# Reading a nanobody interface on a DUF5082 protein

The target is a DUF5082 domain-containing protein from Bacillaceae, possibly just one domain of it. The site is a helical surface of charged, polar and hydrophobic side chains, and the binder is a nanobody (VHH). Every structure and every effect on binding described here is predicted by computation, not measured.

Target sequence: MGLYSELNSIQSVIHSRSRDIQEKISRLREAKYAIMSEQSQLLNEIKQIQQPELHTNWVGPRSDDYDAERESALQAMREIGHENYDEYVSSIESKIHLLEAQQSAVSFYGTLANDAEYLLSKGEDFYEQVSDKISDLKGRLF

Starting nanobody: QVQLQESGGGLVQAGGSLRLSCAASGSTSGIDAMGWYRQAPGKQREFVAISPRTSTHYAGSVKGRFTISRDNAKNTVYLQMNSLEPEDTAVYYCNVEKGPASYWGQGTQVTVSA

This is the structural model for those sequences.
């Protein structure tokens, strides 16, 4: 069993996993900001629809019924604009937090692998300790 | 660990333009996004514009009038504000996101008179 070969393999897995996590976080951040922009656009459009000059030329009994239905629809749109979009953003942020915790763990595994590499370079007196560290890293990664 | 220095605020008439700048210094390696938020008196701080590494995103109320840009070599973000309206009056805050950390500037006042 080659300690040097096993450690190199472990370091490669750590590096690859770190890169994959970083890419996922980056994509989630882009999605979050796109959703925030869409939310802002919807809320701005709702504000534009509420302006009185859009419907001030229509007066009558049918106009009263139409205004009541229109106000109910606008309230539903406000709820979507605030609650559903806030939930989407919160869900994405929760996933980002989980991935950030995984990134911290993988970074710590990298520190352990570097310590093992240092000990391996110190010679045969440390080979048992390096073997133990490799076993621990395998348990964490696999 | 990241320090932000904002500039460019002031008083301008409606229809006018301003350009805000925010320079980041300190531990600037690994900045994920730079952007701008604003807060009018009595209102919550609201999203204005943000630039992750390769894209730009805008609030609906400023889209088409404001342009965010970055100079990554200088770790500086800019906000070009055109066709300003009185409703744009607010304190504008620079924002930097780096990993889980979020950094904020002290804010610069923008006042748009009718």
């Amino acid at each position: 069993m080659g300690l040097y070969s096993e450690l190199n393999s472990i370091q490669s897995v750590i590096h690859s996993r770190s890169r994959d996590i970083q890419e996922k976080i980056s994509r989630l951040r882009e999605a979050k900001y796109a959703i925030m922009s869409e939310q802002s656009q919807l809320l701005n459009e709702i504000k534009q629809i509420q302006q009185p000059e859009l419907h001030t030329n229509w007066v009558g009994p049918r106009s009263d019924d139409y205004d009541a239905e229109r106000e109910s629809a606008l309230q539903a749109m406000r709820e979507i604009g605030h609650e559903n979009y806030d939930e989407y953003v919160s869900s994405i942020e929760s996933k980002i937090h989980l991935l950030e915790a995984q990134q911290s763990a993988v970074s710590f595994y990298g520190t352990l692998a570097n310590d093992a590499e240092y000990l391996l370079s110190k010679g045969e007196d440390f080979y048992e300790q390096v073997s133990d560290k490799i076993s621990d890293l395998k348990g964490r990664l696999f | 660990q990241v320090q932000l220095q904002e500039s460019g605020g002031g008083l301008v008439q409606a229809g006018g333009s301003l350009r805000l700048s925010c320079a980041a210094s300190g531990s600037t390696s690994g900045i994920d996004a730079m952007g701008w938020y604003r807060q009018a008196p009595g209102k919550q701080r609201e999203f204005v514009a943000i630039s992750p590494r390769t894209s730009t995103h805008y609030a609906g109320s400023v889209k088409g009038r404001f342009t965010i840009s970055r100079d990554n070599a200088k770790n500086t973000v800019y906000l070009q504000m055109n066709s300003l309206e009185p409703e744009d009056t607010a304190v504008y805050y620079c924002n930097v996101e780096k990993g889980p950390a979020s950094y904020w500037g002290q804010g610069t006042q923008v006042t748009v008179s009718a």

Residues are numbered sequentially along each chain, not by an antibody scheme. Mutations are always in the nanobody. Each mutant is made from the running best and compared with it, beginning with the starting design.

## CDR3 and the CDR2 loop

How does T54S + G99A, one change in CDR2 and one in CDR3, compare with the start?

Prediction: Affinity is lower, so the start is kept. Binder Thr54 only grazes target Glu30, while Gly99 makes a backbone hydrogen bond to target Arg29. The mutant cannot be placed reliably on the target, so there are no new contacts to read, and neither mutation can be singled out.

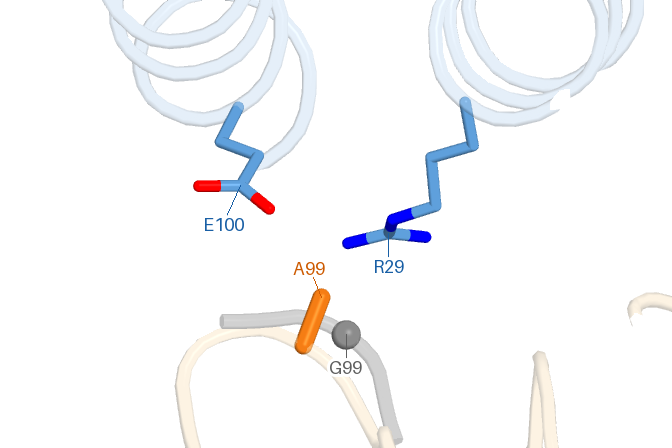
G99A near target Arg29 and Glu100, with the old side chain in gray, the new one in orange and target residues in blue. Dashes in these pictures mark polar contacts in a single prediction; the description keeps to bonds found in a majority of the models.

What follows from T54I + E97L, which makes both loops more hydrophobic?

Prediction: The mutant scores about level with the start, which stays. Leucine cannot form the hydrogen bond that binder Glu97 makes to target Tyr33, and Ile54 replaces a marginal contact. The pose is uncertain, so the tie is weak evidence that either position tolerates change.

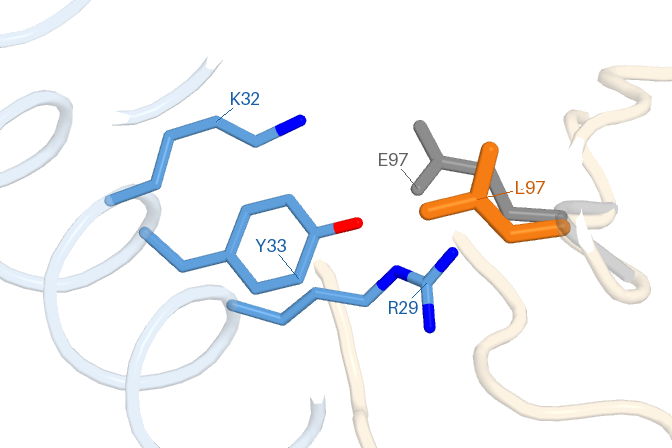
E97L overlaid on the earlier design's pose, with target Arg29, Lys32 and Tyr33.

What does G99R do in CDR3 of the starting design?

Prediction: It scores below the start and is dropped. A long, charged side chain replaces the glycine whose backbone bonds to target Arg29. No dependable pose emerges, leaving the loss unexplained.

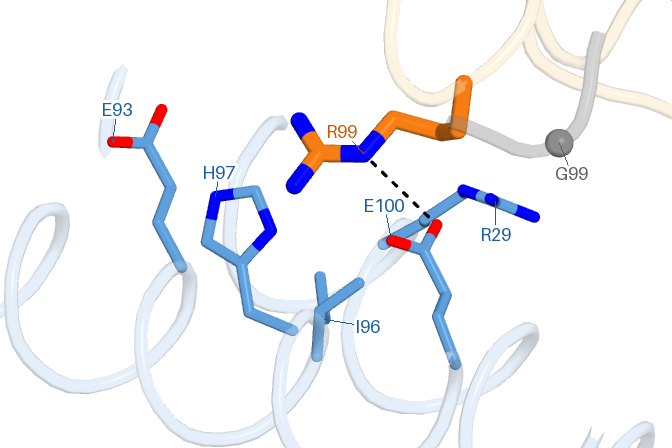
G99R with target Arg29, Glu93, His97 and Glu100.

How does S102R, further along CDR3, fare?

Prediction: Affinity is essentially unchanged, and the start remains the running best. Binder Ser102 has no lasting contact with the target. Arg102 just brushes target Glu93, while binder Ala33 loses its packing on target Tyr33. Opposite charges at such a glancing distance seem to offer little.

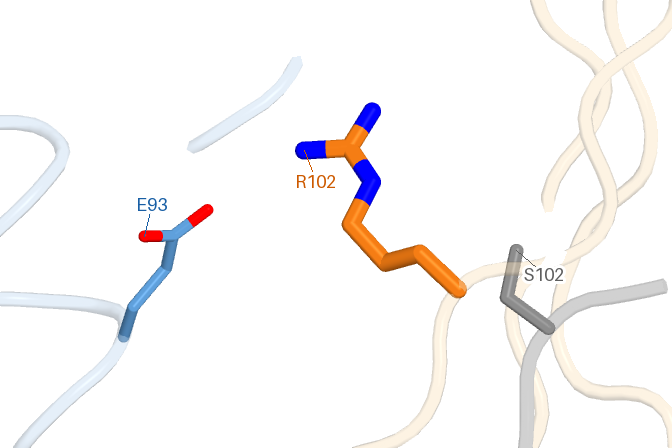
S102R beside target Glu93.

## Positions 57 and 99 and their neighbours

What is the effect of H57Y + P100I, in CDR2 and CDR3?

Prediction: Affinity is higher, and this mutant becomes the running best. Binder His57 hydrogen-bonds to target Glu30 and packs against Tyr33 and Ala34. Tyr57 keeps all of this and also lies against Glu30 and Ser37. Binder Ile100 retains the proline's contact with target Glu100 and reaches target His97.

Both side chains cover more of the helices, which plausibly explains the gain, though the credit cannot be divided. Binder Asp32 now also sits close to the like charge of target Glu100.

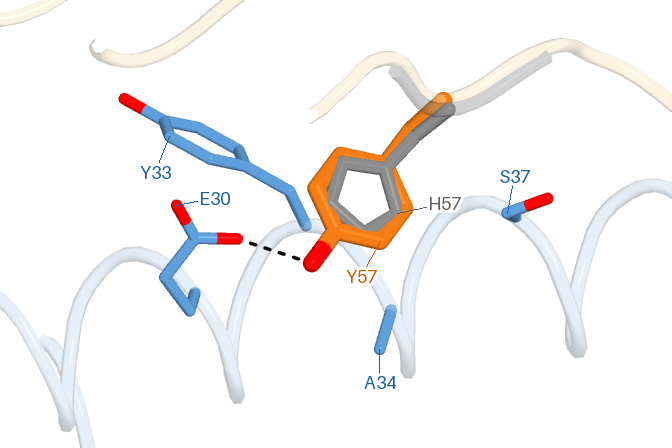
H57Y with target Glu30, Tyr33, Ala34 and Ser37.

Where does Y57R + G99E, which adds two charges, stand?

Prediction: It scores below the running best and is set aside. Arginine removes the ring that binder Tyr57 lays against target Tyr33 and Ala34, and Glu99 may bring an acid near target Glu100. Either could be costly, but the model gives no trustworthy pose to tell.

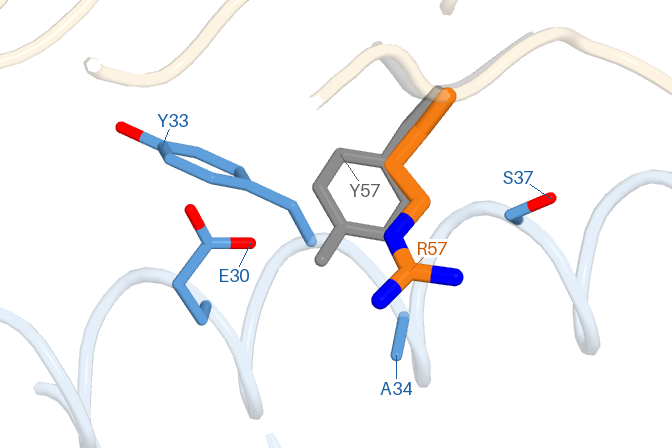
Y57R with target Glu30, Tyr33, Ala34 and Ser37.

How does Y57W, an exchange of aromatic rings, compare?

Prediction: Affinity is lower, so Tyr57 stays. Tryptophan is bulkier and lacks the hydroxyl available for bonding to target Glu30. Its placement is unresolved, but the result suggests that being aromatic is not enough here.

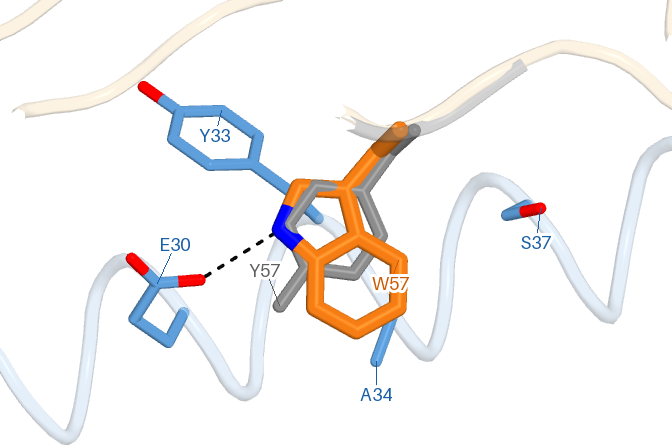
Y57W with target Glu30, Tyr33, Ala34 and Ser37.

What does G99R do in the design carrying Tyr57 and Ile100?

Prediction: It scores above the running best and takes its place. Binder Arg99 keeps the backbone hydrogen bond to target Arg29. It also packs along target Glu100, forms a salt bridge with it, and hydrogen-bonds to that residue's backbone and to target Ser104. Arginine suits such a spot because its long chain ends in a positive group with several hydrogen-bond donors.

The same mutation lowers predicted affinity in the starting design, so its value depends on context. Perhaps Tyr57 or the adjacent Ile100 positions the loop so that arginine can reach these partners.

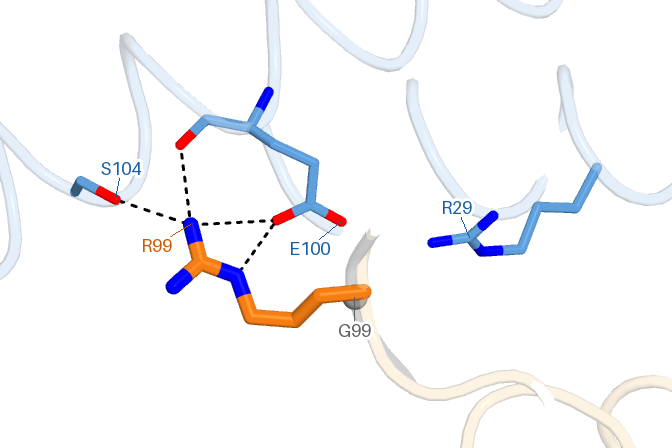
G99R with target Arg29, Glu100 and Ser104.

## The charged contacts and the aromatic patch

What comes of D32K, a charge reversal in CDR1?

Prediction: Affinity falls, and Asp32 is retained. Binder Asp32 packs on target Arg29 and forms a salt bridge with it, despite lying near target Glu100. Lys32 escapes that acidic clash and keeps the packing, but loses the bridge. The attraction to Arg29 appears to matter more than the repulsion from Glu100.

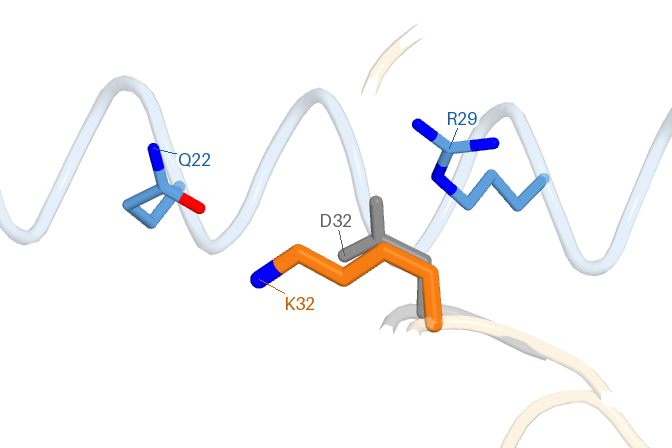
D32K with target Gln22 and Arg29.

How does Y57V + I100P fare?

Prediction: It scores far below the running best and is discarded. Binder Tyr57 by now hydrogen-bonds to both the side chain and backbone of target Glu30, which valine's short, nonpolar side chain cannot do. Proline replaces the isoleucine resting on target His97 and Glu100. With no reliable pose, the loss cannot be apportioned.

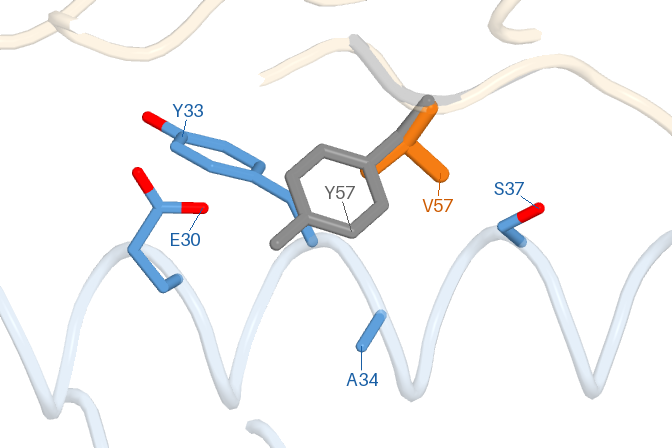
Y57V overlaid on the earlier design's pose, with target Glu30, Tyr33, Ala34 and Ser37.

What about Y57L + R99N?

Prediction: Affinity is far lower, and the running best stands. Leucine offers neither a ring for target Tyr33 nor a polar group for Glu30. Asparagine is shorter than arginine and has no charge to pair with target Glu100. Two well-connected side chains go at once, a likely reason for the large drop, although the mutant's pose is undetermined.

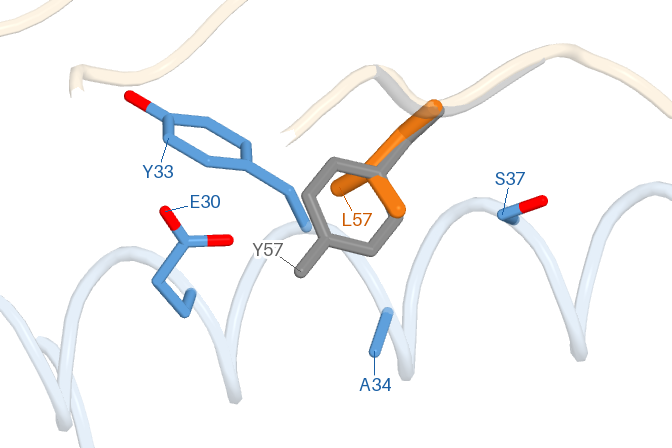
Y57L overlaid on the earlier design's pose, with target Glu30, Tyr33, Ala34 and Ser37.

What happens with R53G + R99G, which removes an arginine from both CDR2 and CDR3?

Prediction: The mutant scores lower, so both arginines stay. Binder Arg53 packs against target Ser26 and hydrogen-bonds to it, whereas Gly53 makes no persistent contact. Gly99 keeps only the backbone bond to target Arg29, giving up Glu100 and Ser104. That fits the earlier gain from Arg99, while the share of Arg53 is unknown.

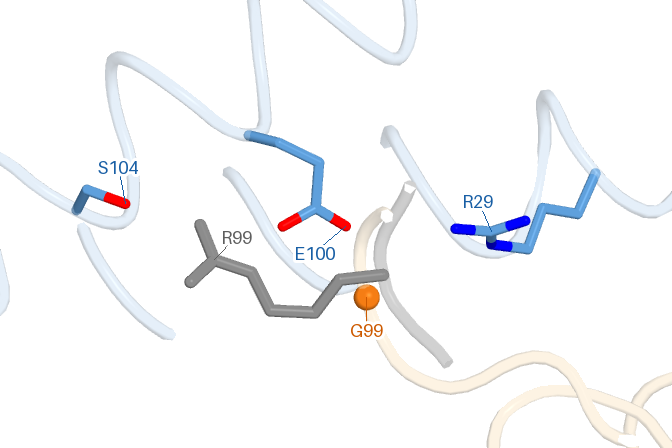
R99G with target Arg29, Glu100 and Ser104.

How does E97Y in CDR3 compare?

Prediction: Affinity is far lower, and Glu97 is kept. In the running best, this binder glutamate forms a salt bridge with target Lys32, and both hydrogen-bonds to and packs on Tyr33. Tyrosine removes the charge and adds bulk, and no convincing pose is found. Since the earlier mutant containing E97L ties with the start, the cost may reflect crowding, or a salt bridge that the start lacks.

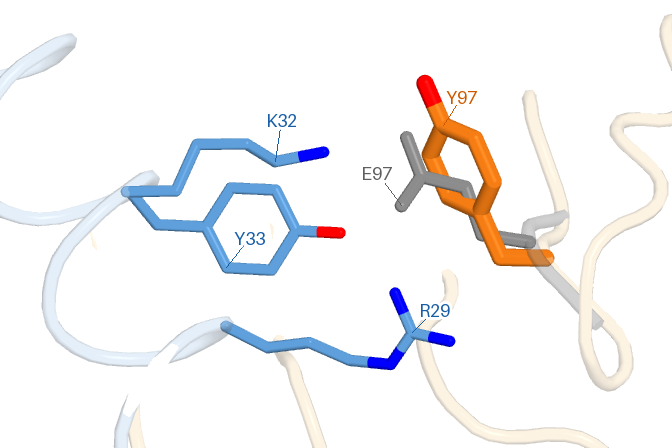
E97Y overlaid on the earlier design's pose, with target Arg29, Lys32 and Tyr33.

What does R99Y do?

Prediction: It scores below the running best, which keeps Arg99. Binder Tyr99 preserves the backbone bond to target Arg29 but packs on Gln22, leaving Glu100 and Ser104 behind. Binder Asp32 stops packing on Arg29 and moves clear of target Glu100, and binder Glu97 loses its bridge to Lys32. The neutral ring seems unable to replace arginine's polar contacts, and it disturbs neighbouring ones.

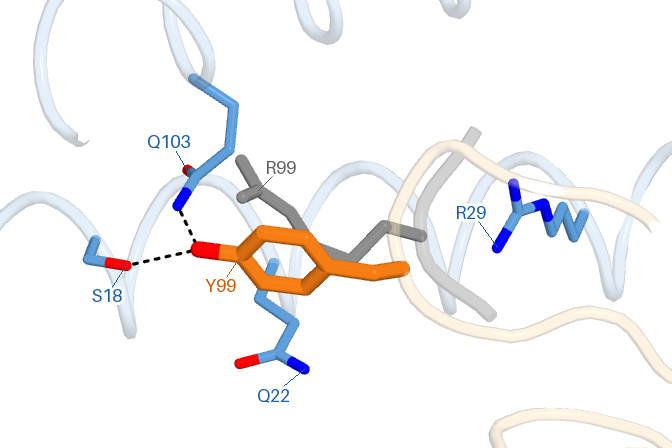
R99Y with the old binder overlaid on the new pose, showing target Ser18, Gln22, Arg29 and Gln103.

## CDR2 beside target Tyr33 and Glu30

What is the effect of I50G, at the start of CDR2?

Prediction: Affinity is higher, making this the new running best. Binder Ile50 packs on target Tyr33, which Gly50 hardly reaches. However, binder framework residue Phe47 now meets Tyr33, and binder Pro52 gains contact with target Arg29. Removing the branched side chain may let the surfaces settle together differently. The gain comes even though binder Tyr57 no longer packs on Glu30 and binder Glu97 approaches the like charge of target Glu93.

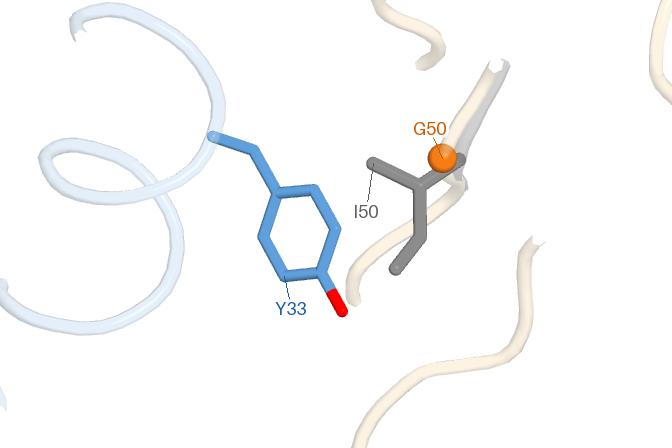
I50G beside target Tyr33.

How does S55I, in the CDR2 loop, fare?

Prediction: It scores below the running best, so Ser55 stays. Binder Ser55 hydrogen-bonds to target Glu30, whereas Ile55 only packs against it. Binder Tyr57 also loses its bond to Glu30, and binder Glu97 its packing on Tyr33.

There are gains elsewhere: binder Asp32 bonds to target Ser26 and moves away from Glu100, while binder Arg53 packs on Ser26 and forms a salt bridge with target Glu23. These apparently do not make up for depriving Glu30 of its hydrogen-bond donors.

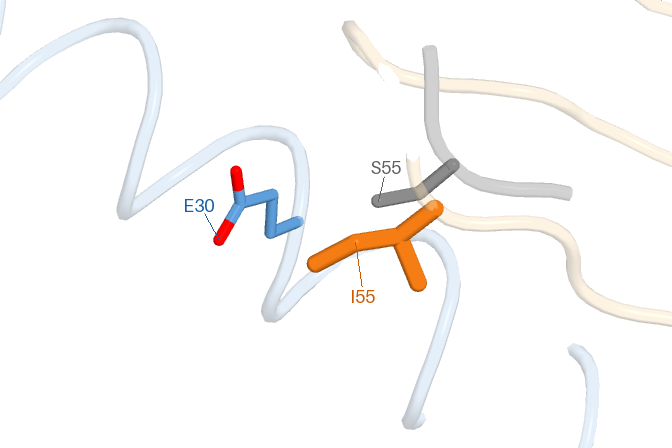
S55I beside target Glu30.

## What the target wants from a binder

The overall best design carries I50G + H57Y + G99R + P100I. Its predicted affinity is far higher than that of the start, and its modelled interface is moderately confident.

Final nanobody: QVQLQESGGGLVQAGGSLRLSCAASGSTSGIDAMGWYRQAPGKQREFVAGSPRTSTYYAGSVKGRFTISRDNAKNTVYLQMNSLEPEDTAVYYCNVEKRIASYWGQGTQVTVSA

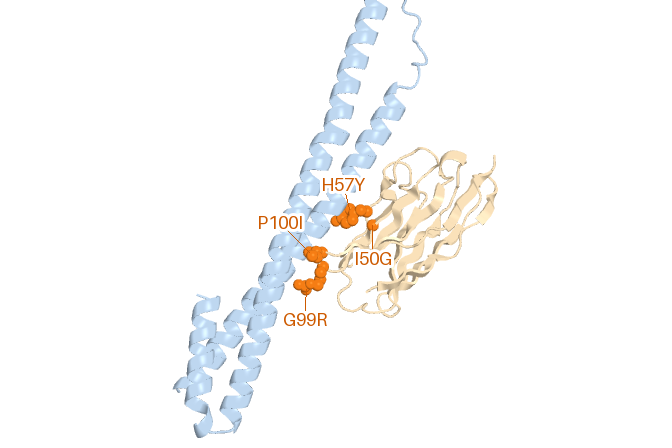
The whole final complex, with the target in pale blue, the binder in pale orange and the side chains that differ from the start as orange spheres.

The predictions favor a binder that surrounds target Tyr33 and pairs the charges nearby. Binder Ala33, Phe47, Pro52, Tyr57 and Glu97 all pack on that ring, and glycine is preferred to isoleucine at position 50. Phe47 also covers target Met36 and Ser37, while the backbones of binder Tyr58 and Gly60 bond to target Ser37 and Ser40. These framework and backbone contacts are not tested by mutation.

Target Glu30 is best served by hydrogen-bond donors, here binder Ser55 and Tyr57. Target Arg29 and Lys32 call for acids: binder Asp32 pairs with the former and Glu97 with both. Target Glu100 and Ser104 suit arginine at binder position 99, in a design that also has Tyr57 and has Ile100 resting on target His97 and Glu100.

The predictions argue against reversing the charge at binder position 32, placing isoleucine at 55 or tryptophan at 57, and putting tyrosine at 97 or 99. Valine, leucine and arginine at 57 also look unpromising, though each is tried only alongside another mutation.